Side-chain requirements for a minibinder against a Bacteroidota carbonic anhydrase

A protein surface that mixes hydrophobic and charged side chains poses a double problem: a partner must cover the nonpolar groups without stripping water from charges it cannot compensate. The largely helical site considered here, on a carbonic anhydrase from Bacteroidota, is such a surface.

The target sequence is: MDAQEALKILKEGNERFVAGELKHPHTSNTRRDNLTESQHPFAVVLSCADSRVVPELIFDQGLGDLFVIRVAGNIAKDKVLGSMEYAVKFLNSKLIIVLGHESCGAVGASLGDSDPGGHIGAIIEKIKPAVYMAKRMPGDHLTNAIQVNAQLVSEEIKEAKPILNEAVKHGGLEVISAYYELATGKVKFFD

The starting minibinder, of 82 residues, is: QNIIDEGNGVVLVVPFTPRLLRLERLAMEAGERFRDQGLDAHAPRFIYNGVEYLGFPVHVKEATPEQLREIEEFKEEARKLL

Here is the predicted structure of the unmutated complex.
């Protein structure tokens, strides 16, 4: 399955989610049993860990369909990049979605100068470049920061040597950022 | 206004036109040197509300003297190209 066919499946699944017409594919006991020896996810989704953002529901996909990485603010550091490399190199996934979302708490916490302490600062520090860029753009600051952050992360993934950058250049991998609207259920893809 | 000091860093965000290809190359080259020094520096093109932008956000919490020199050199050259 190439990246554009994978993207079409996600868009159609999201249309069902928005319409309240989920099919709940690939959830049977037979499907579960068939995956005991291997997996073949057709797409990777890096999303926020926000409890309202559930990629399998949003895209109406089932067991074994998506390789999902969830981290506050949908940011990419070494372990996130390594997880993506695993899916691309060993599982032949041809599509990565970086999914930001409406009212992201991690991006919201990054807009100001507060220091919440602990390891939260590492998340904020990673998001700050997007916040700084978004300050210079017209429109709602939080919405801009969320959408810019997802696009910056997608660009970082495309440049990540040695596996992801080669897969984009020569391996048919596509990396697409997207924005999930909590209010409507719609996913806006920046493709 | 397109080049802004953010602590010990620099932020570039401009609507992209072909006249900015040299600025983009400058930012990409600077980004590679900053990444070789361990900084999180990238020069993306991205689309927002139908407009293509060139971005270059670099944030350095505790910059070395070399990093400060390179940031200032980038600012000087980028201003000539804007």
């Amino acid at each position: 399955m190439d990246a554009q066919e994978a993207l079409k499946i996600l868009k159609e699944g999201n249309e069902r989610f928005v319409a309240g017409e989920l099919k709940h594919p690939h959830t049977s006991n037979t499907r579960r049993d068939n995956l005991t020896e291997s997996q073949h996810p057709f797409a990777v989704v890096l999303s926020c860990a926000d409890s309202r953002v559930v990629p399998e529901l949003i895209f109406d996909q089932g067991l074994g369909d998506l390789f999902v990485i969830r981290v506050a603010g949908n940011i990419a550091k070494d372990k996130v990049l390594g997880s993506m490399e695993y899916a691309v190199k060993f599982l032949n996934s041809k599509l990565i979605i970086v999914l930001g979302h409406e009212s992201c708490g991690a991006v919201g916490a990054s807009l100001g100068d507060s220091d919440p302490g602990g390891h939260i600062g590492a998340i904020i520090e990673k998001i700050k470049p997007a916040v700084y860029m978004a300050k210079r753009m017209p429109g709602d600051h939080l919405t801009n920061a969320i959408q810019v952050n997802a696009q910056l992360v997608s660009e970082e993934i495309k440049e990540a040597k040695p596996i992801l950058n080669e897969a984009v250049k020569h391996g048919g991998l596509e990396v697409i950022s997207a924005y999930y609207e909590l209010a409507t259920g719609k996913v806006k893809f920046f493709d | 206004q397109n080049i802004i000091d953010e602590g010990n860093g620099v932020v570039l965000v401009v609507p992209f036109t072909p006249r900015l290809l040299r600025l983009e190359r400058l930012a990409m080259e600077a980004g590679e040197r900053f990444r070789d020094q361990g900084l999180d520096a990238h020069a993306p093109r991205f689309i927002y509300n139908g407009v293509e932008y060139l971005g270059f956000p670099v944030h350095v919490k505790e910059a070395t003297p070399e990093q400060l020199r390179e940031i200032e050199e980038f600012k000087e050259e980028a201003r000539k190209l804007l």

All structures and binding changes described here are computational predictions rather than experimental observations. Each step alters the reference, the best design up to that point, and is compared with it.

1. Pro57Lys replaces a proline in the binder's fourth strand that rests against target Pro129, Met133 and Leu152. Predicted binding is worse than that of the reference, and the change is dropped. No reliable binding geometry emerges, but a long, charged side chain plausibly suits this nonpolar patch poorly.

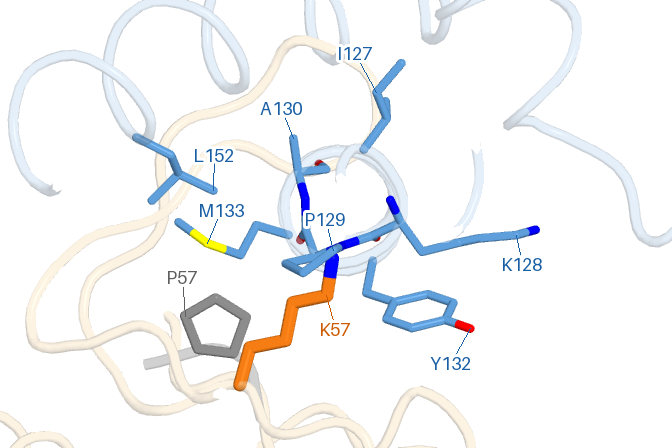
Pro57Lys is overlaid on the earlier pose near target Pro129, Met133 and Leu152, with the old side chain gray, the new one orange and target residues blue. Here and below, any dashes link polar atoms that lie close in one sampled model; the text follows the consensus of the predictions, so the two can differ.

2. Glu6Asp and Asp40Gly are made together. Binder Glu6 touches target Tyr132 and forms a salt bridge with Arg136, while Asp40, in a binder loop, pairs with target Lys126. The combination is predicted to disfavor complex formation and is discarded. The variant cannot be placed with confidence; shortening one acid and removing the other may weaken ion pairing, but their effects cannot be separated.

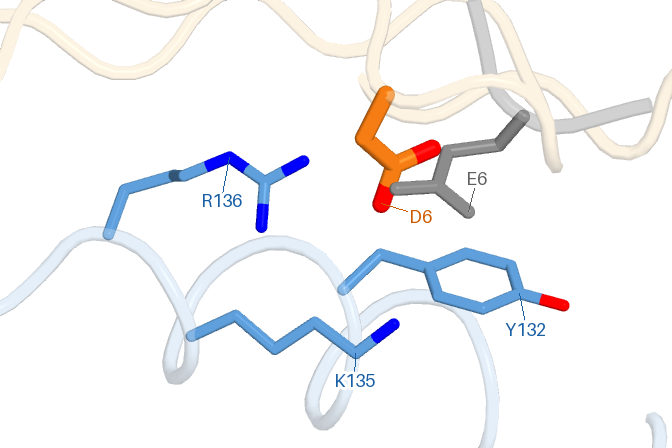
Glu6Asp is overlaid on the earlier pose beside target Tyr132, Lys135 and Arg136.

3. Asp40Lys reverses the charge that pairs with target Lys126 and lies near target Glu156. Its computed effect on binding is unfavorable, so aspartate stays. The modelled arrangement is uncertain, although repulsion from Lys126 may outweigh any attraction to Glu156.

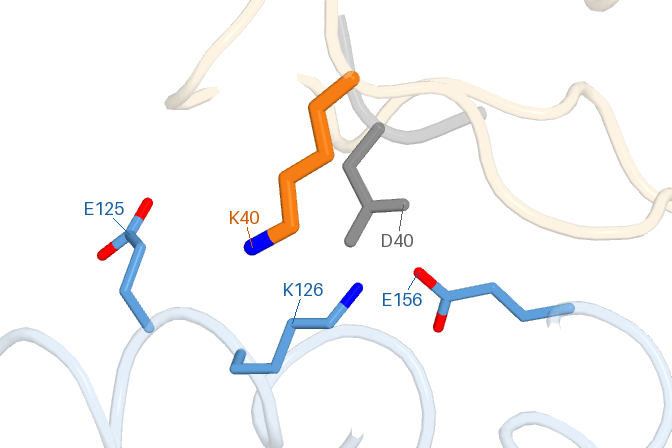
Asp40Lys is overlaid on the earlier pose near target Glu125, Lys126 and Glu156.

4. Ile47Val trims a third-strand residue that only grazes target Gln151 and Phe190. The target is expected to find the binder an essentially unchanged partner, and the reference stands. Valine makes a backbone hydrogen bond to Gln151, an interaction that needs no particular side chain.

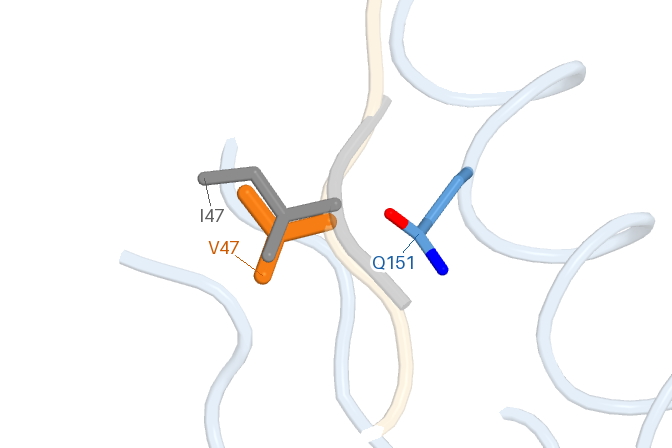
Ile47Val is shown beside target Gln151.

5. Arg45Lys alters a third-strand residue with no persistent target contact. Carrying it, the design is predicted to be a weaker binder, and arginine is retained. No dependable pose results, and the contacts do not explain the loss.

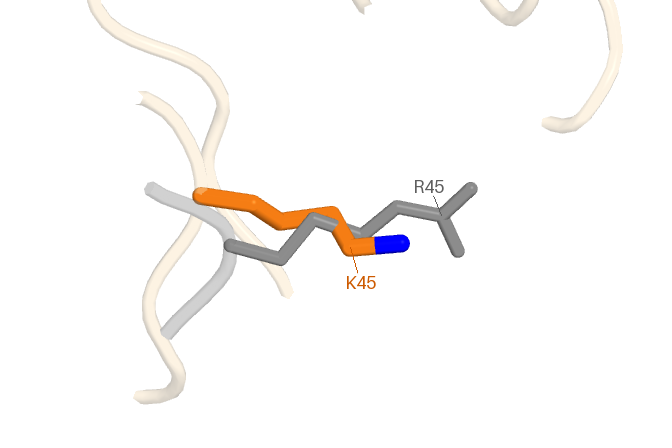
Arg45Lys is shown with no target residue near enough to draw.

6. Pro44Phe replaces a third-strand proline lying against target Leu152 and Glu155. The modelled interface is far more stable, and this variant becomes the reference. Phenylalanine keeps those neighbors and reaches target Met133 and Gln151, probably covering nonpolar surface that proline leaves open; it may also suit a strand better. Elsewhere, binder Val10 takes over from Val11 against target Tyr132 and Met133, binder Phe46 leaves Met133, and binder Arg35 meets target Glu159.

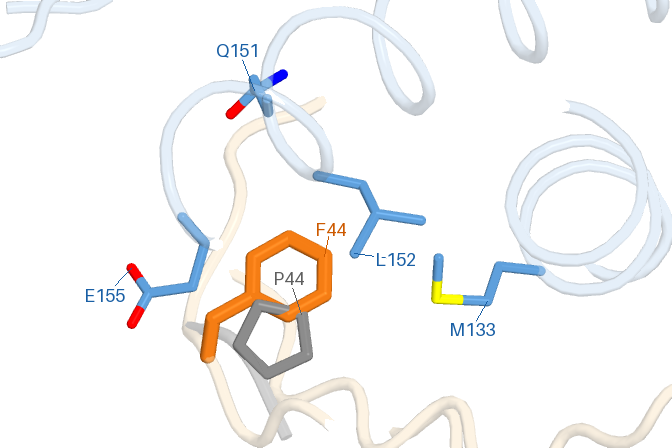
Pro44Phe is shown among target Met133, Gln151, Leu152 and Glu155.

7. Gly9Trp places a large side chain on the second strand, where glycine scarcely reaches target Tyr132. Predicted binding is far better than that of the reference, and the change is carried forward. Tryptophan lies against target Pro129 and Tyr132 and hydrogen-bonds to the backbone of Glu125, so the indole probably supplies both surface coverage and a polar anchor. Binder Glu6 also pairs with target Lys135, binder Asn8 meets Glu125, and binder Val11 regains Tyr132 as Val10 withdraws.

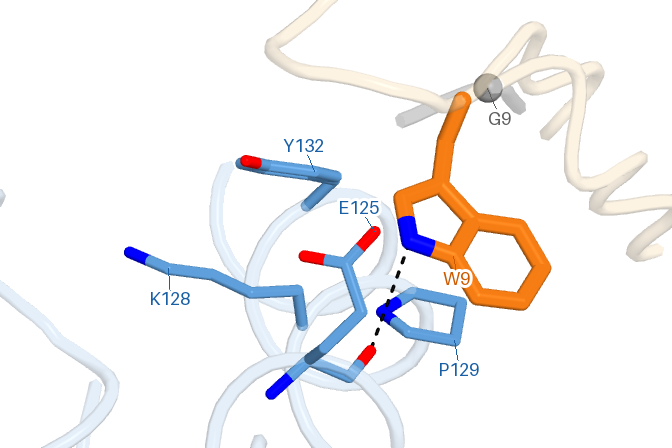
Gly9Trp is shown with target Glu125, Lys128, Pro129 and Tyr132.

8. Ile47Thr adds a hydroxyl at a position that now has a backbone hydrogen bond to target Gln151. In the prediction, complex formation seems unaffected, and isoleucine stays. The bond persists, which again suggests that the side chain matters little among these β-branched residues.

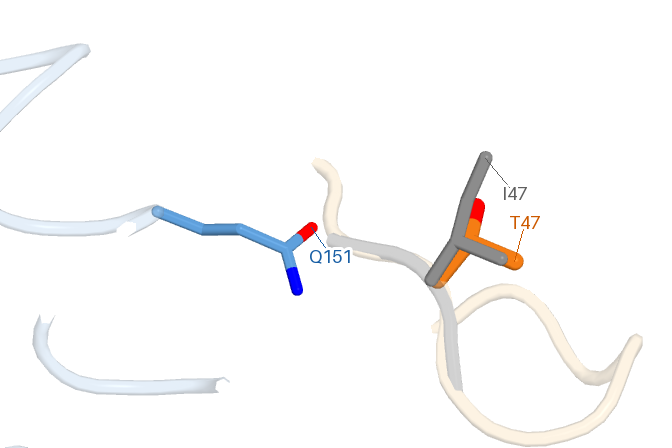
Ile47Thr is shown beside target Gln151.

9. Ile4Tyr and Pro57Asn alter, respectively, a first-strand contact with target Arg136 and the contact with target Pro129, Met133 and Leu152. Their joint computed effect is negligible, and the pair is not adopted. Both new residues keep the same neighbors, while binder Val11 gains Pro129 and binder Phe46 loses Met133, which it touches in the current reference. A compact, neutral residue may fit position 57 more readily than lysine, though the backgrounds differ.

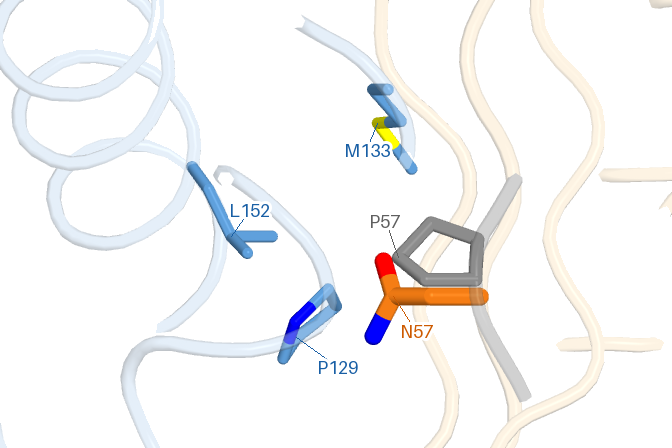
Pro57Asn is shown against target Pro129, Met133 and Leu152.

10. His59Arg replaces a fourth-strand histidine that touches and hydrogen-bonds to target Glu125. The binder is expected to be about as tight a partner as before, so the reference stands. Arginine forms a salt bridge with Glu125 and binder Trp9 gains a hydrogen bond to it, but binder Asn8 and Phe46 lose contact with target Glu125 and Met133, respectively. The ion pair may merely substitute for the original bond.

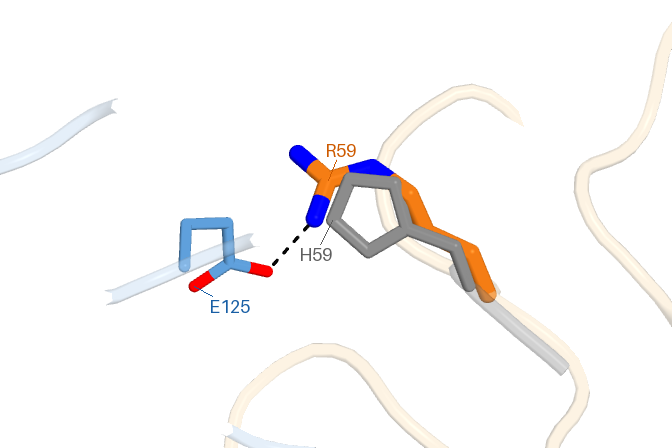
His59Arg is shown beside target Glu125.

11. Ile4Met puts a flexible side chain where isoleucine leans on target Arg136. The variant is predicted to bind no differently and is set aside. Methionine makes the same contact, which apparently does not demand a precise shape.

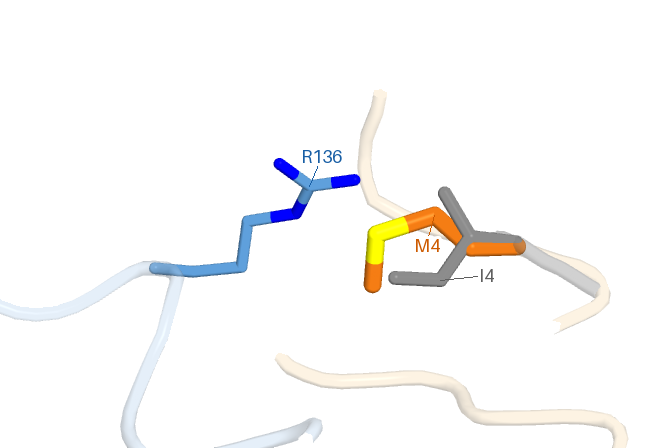
Ile4Met is shown beside target Arg136.

12. His59Asn exchanges the ring that touches and hydrogen-bonds to target Glu125 for a small amide. The modelled interface is about as stable as before, and histidine remains. Asparagine gives up the packing but keeps the bond, and binder Trp9 gains one to Glu125. Histidine, arginine and asparagine can all donate hydrogen bonds, which may explain their equivalence.

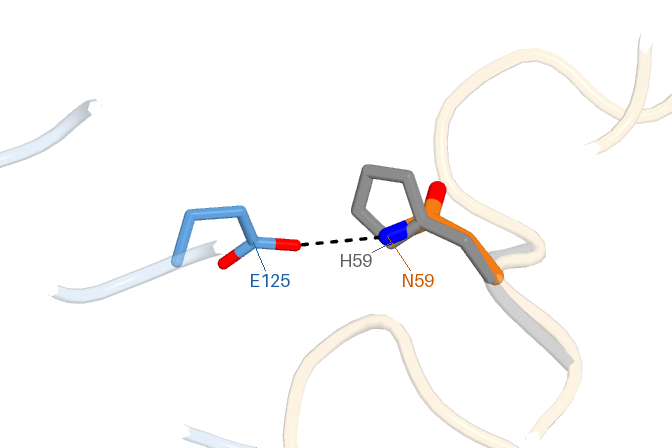
His59Asn is shown beside target Glu125.

13. Phe44Tyr and Pro57Val alter residues that share target Met133 and Leu152; the phenylalanine also touches Gln151 and Glu155, and the proline Pro129. Predicted binding is on par with that of the reference, which is retained. Tyrosine trades Gln151 for packing and a hydrogen bond with target Glu156, while valine keeps only Pro129. Among other shifts, binder Asp36 loses its salt bridge with target Lys161. Gains and losses may cancel, but neither change is tested alone.

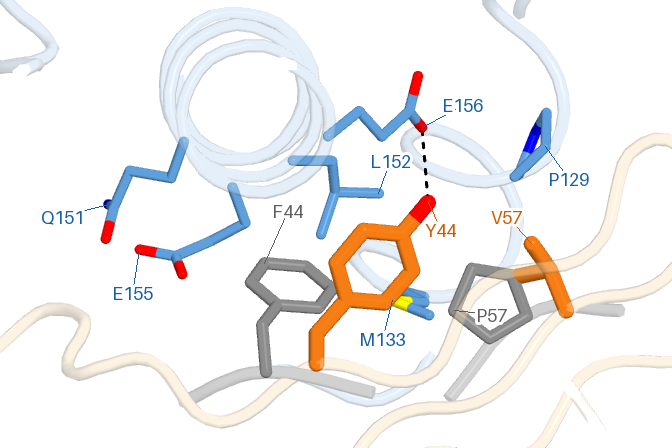
Phe44Tyr and Pro57Val are shown with target Pro129, Met133, Gln151, Leu152, Glu155 and Glu156.

14. His42Tyr replaces a loop histidine that contacts target Glu156 and hydrogen-bonds to Glu159. The computed effect is neutral, and the change is not kept. Tyrosine spreads across target Glu155, Glu156 and Glu159 without that bond, so broader contact perhaps offsets the polar loss.

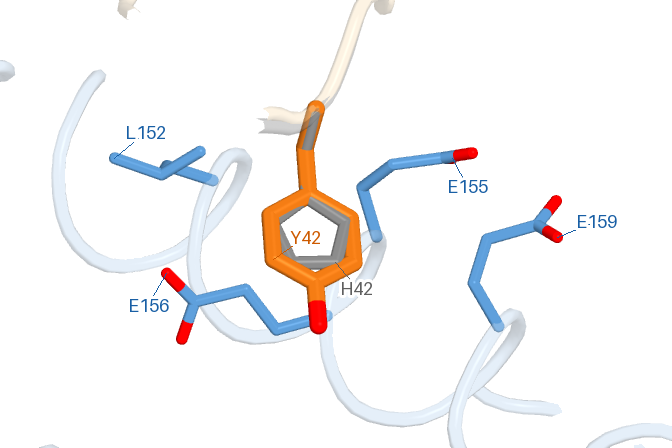
His42Tyr is shown with target Leu152, Glu155, Glu156 and Glu159.

15. Tyr53Glu substitutes an acid for a fourth-strand ring resting on target Met137. The target is expected to find this a comparable partner, and the reference stands. Glutamate makes no lasting target contact, and binder Val13 loses target Arg136. The ring may be dispensable because binder Phe46 and Tyr48 also cover Met137.

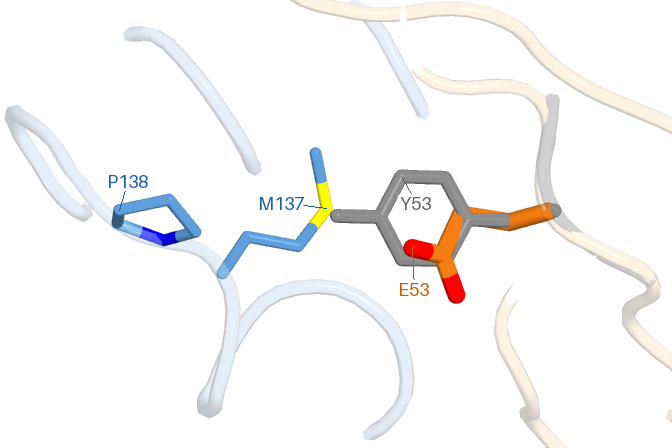
Tyr53Glu is shown near target Met137 and Pro138.

16. Ile4Tyr is combined with Tyr48Val. Binder Ile4 touches target Arg136, while Tyr48, on the third strand, contacts target Met137, Asn144 and Gln147 and hydrogen-bonds to Asn144. Carrying both, the design is predicted to be a stronger binder and becomes the reference. Tyr4 still meets Arg136, and Val48 still touches Met137 and Asn144, but binder Asn49 now supplies the bond to Asn144. Binder Trp9 gains a bond to target Glu125, and binder Phe46 leaves target Met133. The smaller valine may let the adjoining loop settle against the target, although neither change can be credited alone.

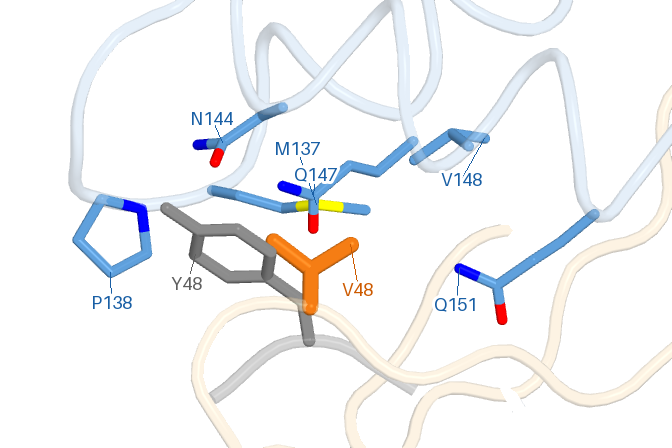
Tyr48Val is shown with target Met137, Asn144, Gln147 and Val148.

17. Arg35Gln neutralizes a residue of the binder's first helix that lies against target Glu159 and forms a salt bridge with it. The change seems to leave predicted complex formation unaffected and is not adopted. Glutamine hydrogen-bonds to Glu159, and binder His42 gains packing there, so a neutral donor apparently suffices.

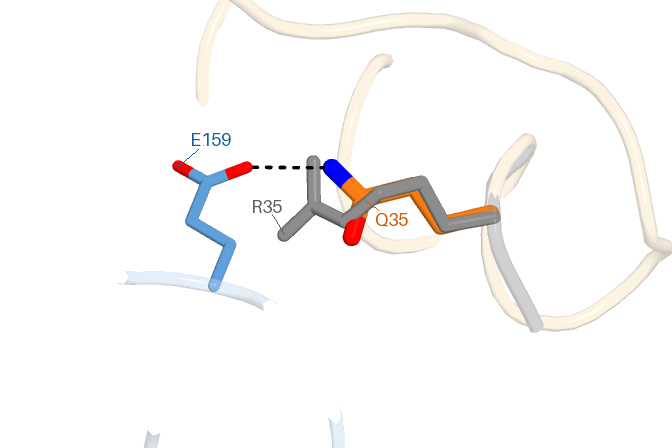
Arg35Gln is shown beside target Glu159.

The best design is that of step 16, which carries Ile4Tyr, Gly9Trp, Pro44Phe and Tyr48Val. It is predicted to bind far better than the start, with a confidently modelled interface.

Its sequence is: QNIYDEGNWVVLVVPFTPRLLRLERLAMEAGERFRDQGLDAHAFRFIVNGVEYLGFPVHVKEATPEQLREIEEFKEEARKLL

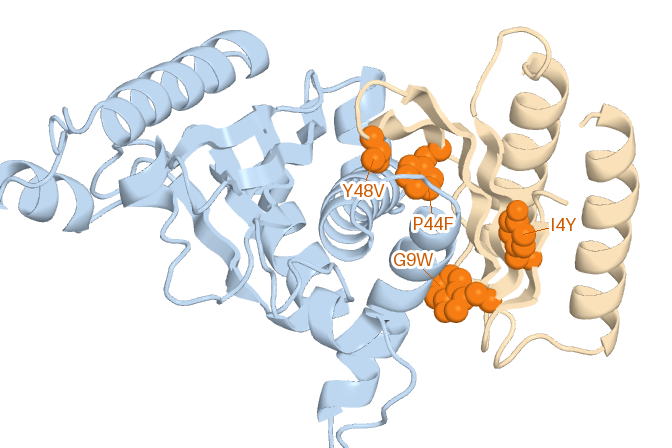
The final complex is shown with the target pale blue, the binder pale orange and the side chains that differ from the start as orange spheres.

The predictions favor a binder whose strands lay aromatic side chains on the nonpolar parts of the target's helices. The clearest preferences are tryptophan at binder position 9, over target Pro129 and Tyr132, and phenylalanine at 44, over target Met133 and Leu152. Binder Val11, Val13, Phe46 and Pro57 complete this hydrophobic face, and Tyr4 with Val48 is favored as a pair. Around it, hydrogen-bond donors at 35 and 59 appear sufficient for the target's glutamates, while positions 42, 47 and 53 tolerate the replacements tried. The predictions, made on the starting design, argue against lysine at 40, 45 or 57, and against shortening binder Glu6 while removing Asp40, the acids that face the target's basic residues.